Q: The target is acyl carrier protein from a Pseudomonadota bacterium: MTVKPTESDLRQLIAGVVNREIGLLTPETSLQDALCIDSIDVLRLLAAAEQRYGIHIADEEMVELRCYGDLLGLLGIRTPEPVS

The starting minibinder is: SKEEIVKGYLKKMGDIYKRIRESKDEEEIVELLKSLEKAVEDAVKELGLRAPEIAEALSLIREMIEERRSDKEKLREVRMNLLAALMAEVWN

Backbone model:
């Protein structure tokens, strides 16, 4: 049985991958630079998300992920943020 | 750019994975697996890939070609090994 993707649940999933304190996550937070995780850890996170949320992420879409906002969009998680 | 080259290979490989999963024709599956092997070899040449994940992926592909059938778990492992190798070229 899969879990509904929510920001709270995603934060918990990220914490399981990152071995350091996660601070404020904004849509602009860099996955690799700000969270200091390498590409292998990002792949582990995405594979875990696929399994946990019962979704498929196209491999070329994974290459385009740079920021937390990209990940939110990929997972279909809505946030209440202004549109410029 | 290197990112565009990687995305191209990942898309080509993804299309092949889908076709293998949808096919029930042994000959078609073998030809698709050979196409996948070729795509990996082309990526290795073009990008200079040396990751041990590449050798593992090729071994699994060749096993399926020899067996003349696909295996869902082997295909998933191939995908993850190729992602690890190719993403490293873009993210590092």
């Amino acid at each position: 049985m899969t879990v509904k993707p929510t920001e709270s649940d995603l934060r918990q999933l990220i914490a399981g991958v990152v071995n350091r304190e996660i601070g404020l996550l904004t849509p602009e937070t860099s996955l690799q630079d700000a969270l200091c995780i390498d590409s292998i850890d990002v792949l582990r996170l995405l594979a875990a998300a696929e399994q946990r949320y019962g979704i498929h992420i196209a491999d070329e879409e994974m290459v385009e992920l740079r920021c937390y906002g990209d990940l939110l969009g990929l997972l279909g998680i809505r946030t209440p943020e202004p549109v410029s | 750019s290197k990112e565009e080259i990687v995305k191209g290979y990942l898309k080509k490989m993804g299309d092949i994975y889908k076709r293998i999963r949808e096919s029930k024709d042994e000959e078609e599956i073998v030809e698709l697996l050979k196409s996948l092997e070729k795509a990996v070899e082309d990526a290795v040449k073009e990008l200079g890939l040396r990751a041990p994940e590449i050798a593992e992926a090729l071994s699994l592909i060749r096993e399926m070609i020899e067996e003349r059938r696909s295996d869902k778990e082997k295909l998933r492992e191939v995908r993850m090994n190729l992602l690890a190798a190719l993403m490293a070229e873009v993210w590092n």

A: All structures and binding outcomes here are computed, with none measured.

Q: The first design changes binder leucine 10 to asparagine. This helix 1 leucine rests against the target's Asp59 and Glu60. How does affinity respond?

A: Predicted affinity falls sharply, and no reliable bound structure emerges. Asparagine probably cannot replace leucine's nonpolar packing against the carbon portions of those acidic residues.

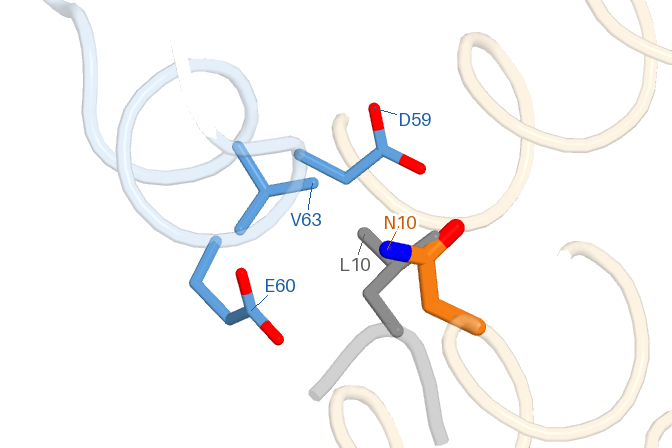
Leucine 10 (gray) to asparagine (orange), with target Asp59, Glu60 and Val63 (blue). The close-ups each come from a single predicted structure, whose polar contacts are dashed; the discussion ignores those that don't recur across predictions.

Q: Next come glutamate 3 to glutamine, lysine 7 to proline, lysine 11 to tyrosine and arginine 79 to phenylalanine. On the target, Glu3 pairs with Arg66, Lys7 with Glu64, and Arg79 with Glu50 and Asp59, while Lys11 touches Glu60. Does this outperform the baseline, our best design so far?

A: No, it is predicted to underperform badly, with no dependable binding mode. Lost salt bridges and a proline within helix 1 could both contribute.

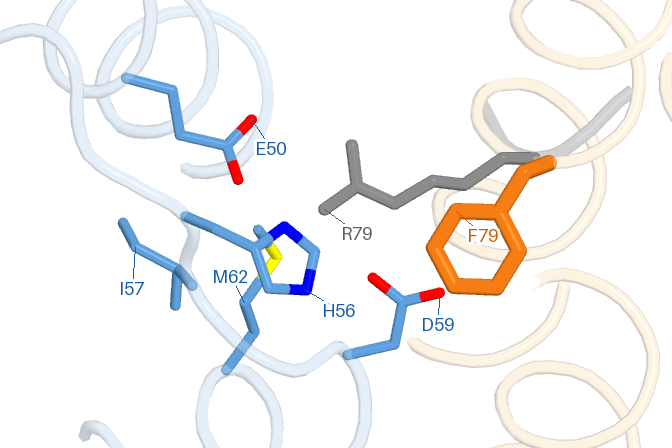
Arginine 79 to phenylalanine, overlaid on the earlier pose, with target Glu50, Ile57 and Asp59.

Q: In helix 4, Ala84 only grazes target Ile40 and Leu43. Is alanine 84 to histidine predicted to bind more strongly?

A: Yes, it appears to, and it becomes the baseline. Histidine packs against both residues, apparently reaching a hydrophobic patch that alanine is too short to cover.

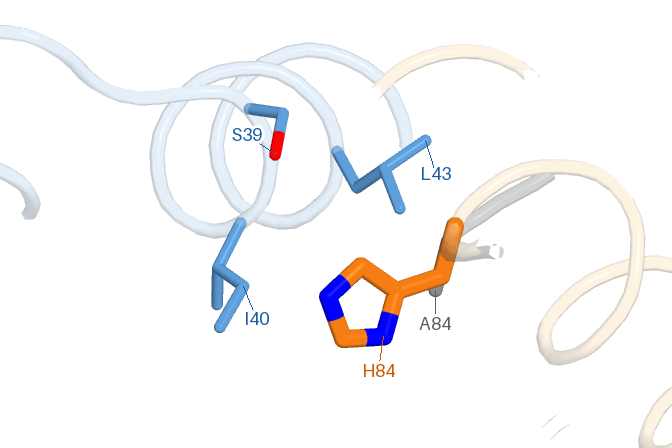
Alanine 84 to histidine, with target Ser39, Ile40 and Leu43.

Q: One turn away, Met80 brushes target Leu43. What does methionine 80 to tryptophan do?

A: It has no discernible effect on predicted affinity, so methionine stays. The ring meets target Leu43 and Arg44, but binder Arg79 loses contacts with target Glu50, Ile57 and Asp59, perhaps cancelling the gain.

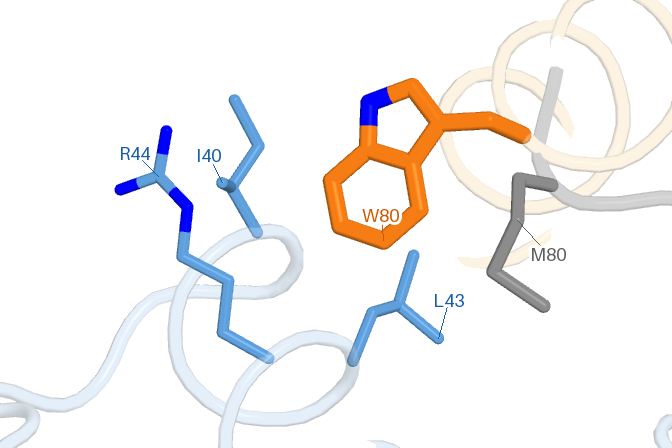
Methionine 80 to tryptophan, with target Ile40, Leu43 and Arg44.

Q: Back where Leu10 meets target Asp59 and Glu60, does leucine 10 to arginine beat the baseline?

A: No, it does far worse in the prediction, which finds no convincing complex. Complementary charge seems a poor substitute for leucine's fit.

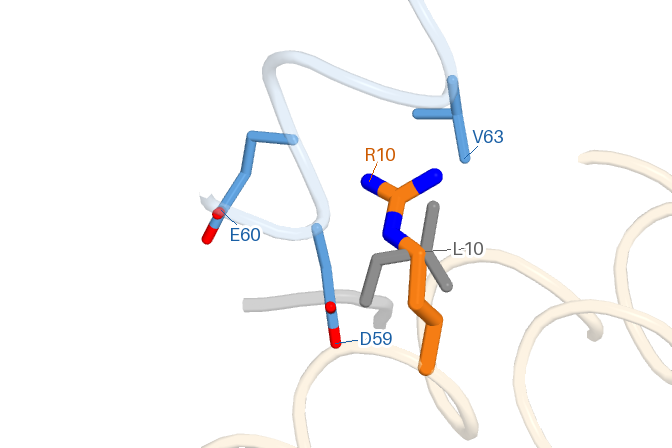
Leucine 10 to arginine, with target Asp59, Glu60 and Val63.

Q: Binder Glu37, in helix 2, has no lasting target contact. Is glutamate 37 to alanine expected to strengthen binding?

A: No, it appears comparable and is not kept. Alanine also stays clear of the target, which likely explains why.

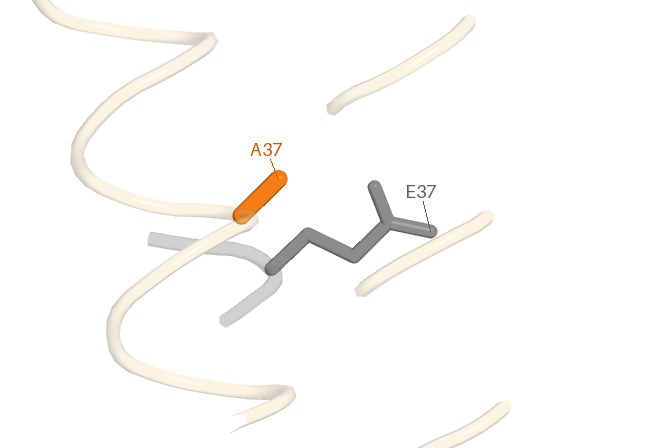
Glutamate 37 to alanine, with no target residue close enough to draw.

Q: Consider glutamate 3 to lysine, lysine 7 to tyrosine, arginine 79 to serine and leucine 83 to arginine. The charged originals form salt bridges, and Leu83 lies against target Leu43, Asp59 and Met62. What happens to affinity?

A: Computed affinity drops steeply, and the binder's placement becomes uncertain. Burying a charge while removing salt bridges may be responsible, though no substitution is isolated.

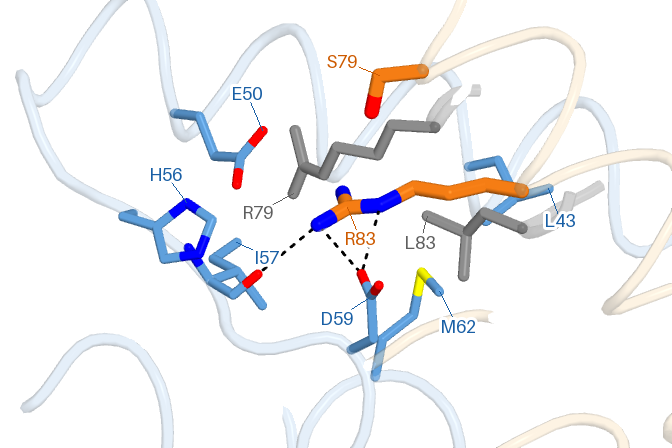
Leucine 83 to arginine and arginine 79 to serine, with target Leu43, Glu50, Asp59 and Met62.

Q: Another design has glutamate 3 to glutamine, arginine 79 to glutamine, tryptophan 91 to methionine and asparagine 92 to glycine. In the binder's tail, Trp91 covers target Leu31, Gln32, Ser39, Val42 and Leu65, while Asn92 makes little contact. Does it outperform the baseline?

A: No, it is predicted to underperform. The glutamines trade salt bridges for hydrogen bonds to target Arg66 and Asp59, and methionine packs against only Ser39 and Val42. Either loss could matter.

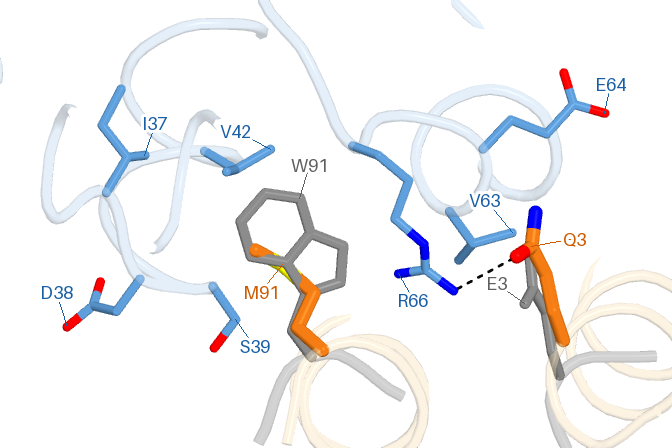
Tryptophan 91 to methionine and glutamate 3 to glutamine, with target Ser39, Val42 and Arg66.

Q: Arg76, in helix 4, does not consistently touch the target. Is arginine 76 to glutamate predicted to bind more tightly?

A: No, it looks comparable, and the baseline stands. Glutamate makes no stable contact either. Binder Arg79 and Met87 shift their contacts without evident consequence.

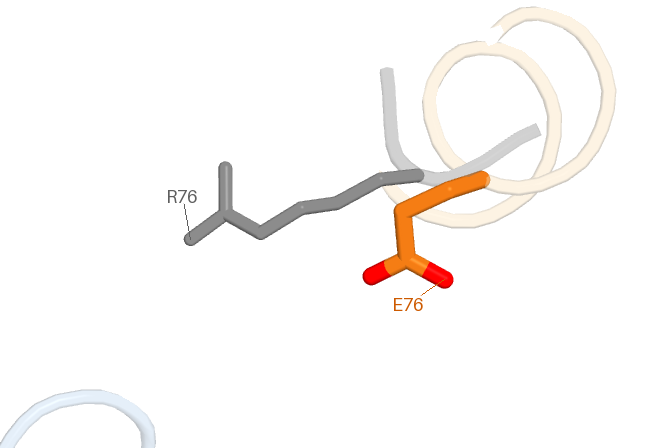
Arginine 76 to glutamate, with no target residue close enough to draw.

Q: What is the effect of leucine 10 to histidine, against target Asp59 and Glu60?

A: Modelled affinity decreases greatly, leaving no trustworthy pose. As with asparagine and arginine, a more polar side chain seems unsuited here.

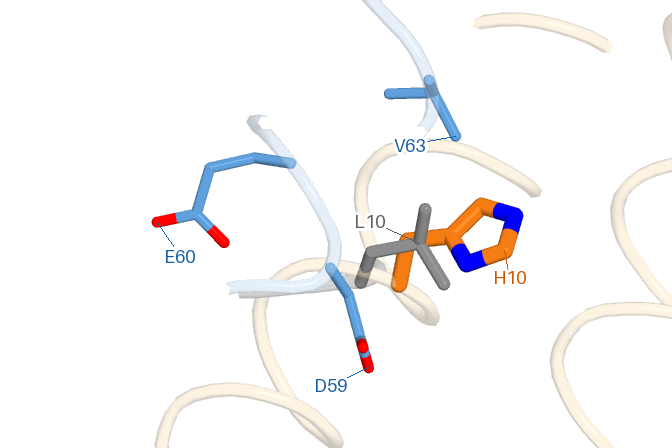
Leucine 10 to histidine, with target Asp59, Glu60 and Val63.

Q: Now take glutamate 3 to histidine, arginine 79 to lysine, valine 90 to leucine and tryptophan 91 to lysine. Val90 touches target Val63, and the others supply the salt bridges and tail packing already described. Does this beat the baseline?

A: No, predicted binding is far poorer, with no well-defined complex. Lysine in tryptophan's largely hydrophobic site is one plausible cause among several.

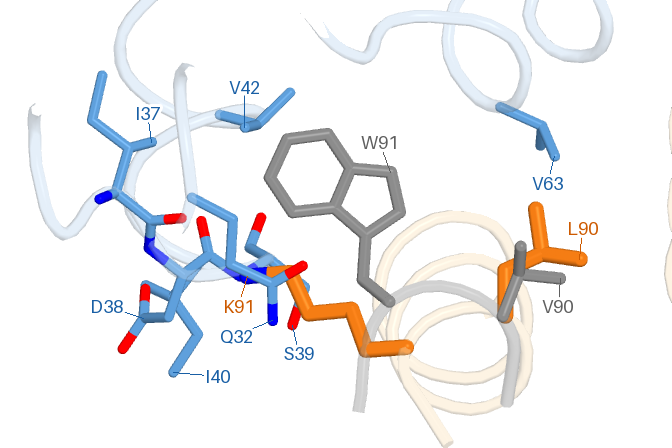
Tryptophan 91 to lysine and valine 90 to leucine, overlaid on the earlier pose, with target Gln32, Val42 and Val63.

Q: What about glutamate 3 to arginine, lysine 38 to alanine, arginine 62 to glutamate and methionine 80 to tryptophan? Glu3 contacts target Val63 and Arg66, Met80 skims target Leu43, and the others lie off the interface. Is stronger binding predicted?

A: Yes, it appears much stronger, and all four substitutions enter the baseline. Arg3 hydrogen-bonds to the backbone of target Val63, despite Arg66's like charge nearby. Trp80 packs against target Ile40 and Leu43, and Trp91 bonds to the backbone of target Ile37, though binder Arg79 again loses contacts. Trp80 alone is neutral, so the gain presumably involves the other substitutions.

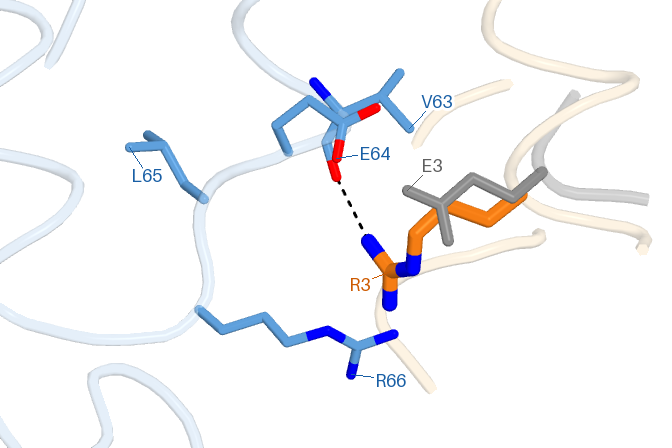
Glutamate 3 to arginine, with target Val63, Glu64 and Arg66.

Q: Tyr17, in helix 1, scarcely reaches target Asp59. How does tyrosine 17 to arginine affect affinity?

A: Predicted affinity increases, making this the baseline. Arg17 forms a salt bridge with Asp59, and binder Arg79 regains its contacts with target Glu50, Ile57 and Asp59. Added positive charge probably suits this acidic patch.

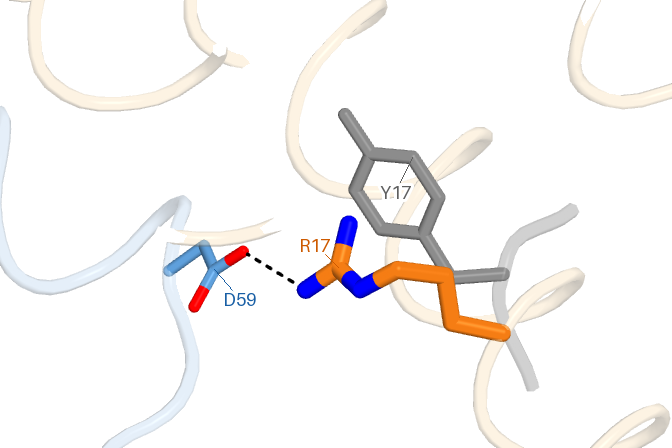
Tyrosine 17 to arginine, with target Asp59.

Q: In the same helix come glutamate 4 to aspartate, lysine 7 to asparagine, leucine 10 to glutamate and lysine 11 to arginine. The originals face target Asp59, Glu60, Val63 and Glu64. Does this design outperform the baseline?

A: No, it is predicted to fall far behind. Glu10 puts negative charge beside target Asp59, and Asn7 reduces the Glu64 salt bridge to a hydrogen bond. Both may hurt, but their effects cannot be separated.

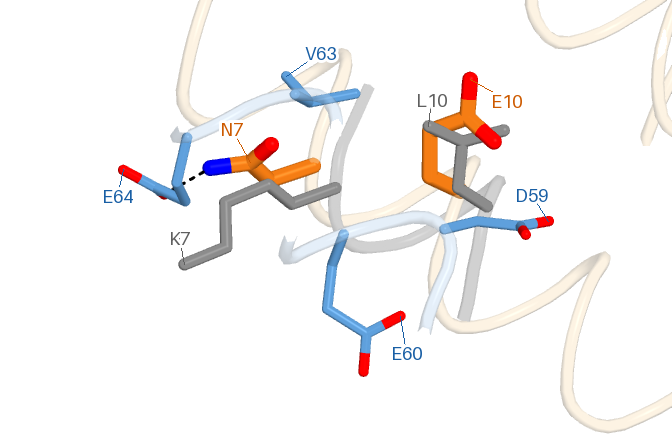
Leucine 10 to glutamate and lysine 7 to asparagine, with target Asp59, Glu60 and Glu64.

Q: Binder Trp80 now nestles among target Leu43, Leu46, Ala47 and Met62. Is tryptophan 80 to tyrosine expected to bind more strongly?

A: No, it appears weaker. Tyrosine retains only Leu43, suggesting that its smaller ring cannot span this hydrophobic surface.

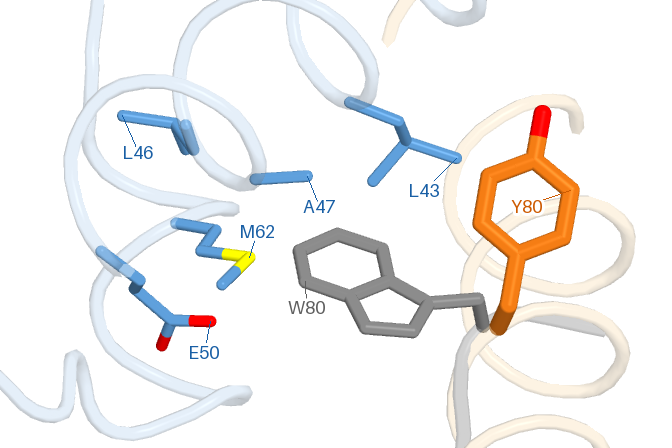
Tryptophan 80 to tyrosine, with target Leu43, Leu46, Ala47 and Met62.

Q: Binder Arg3 leans on target Val63 and bonds to its backbone. What does arginine 3 to isoleucine do?

A: Computed affinity decreases. Isoleucine hardly reaches target Val63 and Glu64, and its side chain cannot hydrogen-bond. That loss seems to outweigh any relief from repulsion by target Arg66.

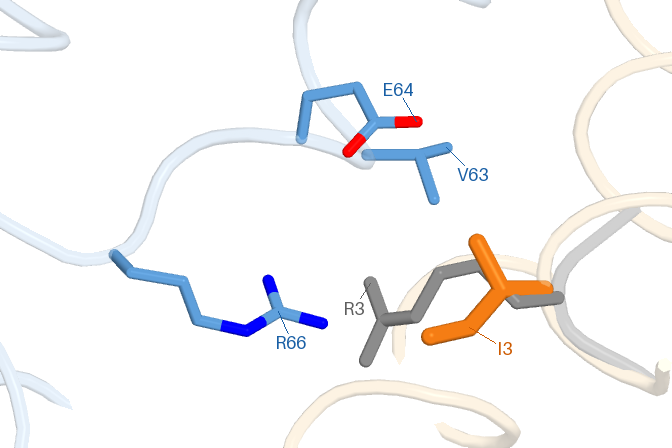
Arginine 3 to isoleucine, with target Val63, Glu64 and Arg66.

Q: Which design is best overall?

A: The one carrying Arg3, Arg17, Ala38, Glu62, Trp80 and His84, which is predicted to bind far better than the start: SKREIVKGYLKKMGDIRKRIRESKDEEEIVELLKSLEAAVEDAVKELGLRAPEIAEALSLIEEMIEERRSDKEKLREVRWNLLHALMAEVWN

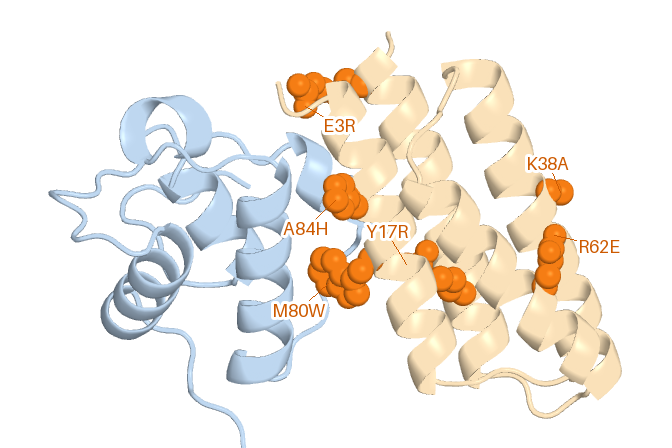
The final complex, with the target pale blue, the binder pale orange and the substituted side chains as orange spheres.

Q: What does this target want from a binder?

A: The predictions favor hydrophobic packing bordered by positive charge. Binder Trp80, Leu83, His84 and Met87 supply rings and nonpolar bulk over target Ile40, Leu43, Leu46, Met62 and Val63, while Trp91 lays a large ring against target Leu31, Val42 and Leu65. Binder Lys7, Arg17 and Arg79 pair with target Glu64, Asp59 and Glu50, and position 3 seems to suit a long hydrogen-bond donor.

They also favor keeping binder Leu10 despite its acidic neighbours. They disfavor polar or charged residues there, a smaller ring at position 80, and combinations that strip salt bridges while disturbing Leu83 or Trp91.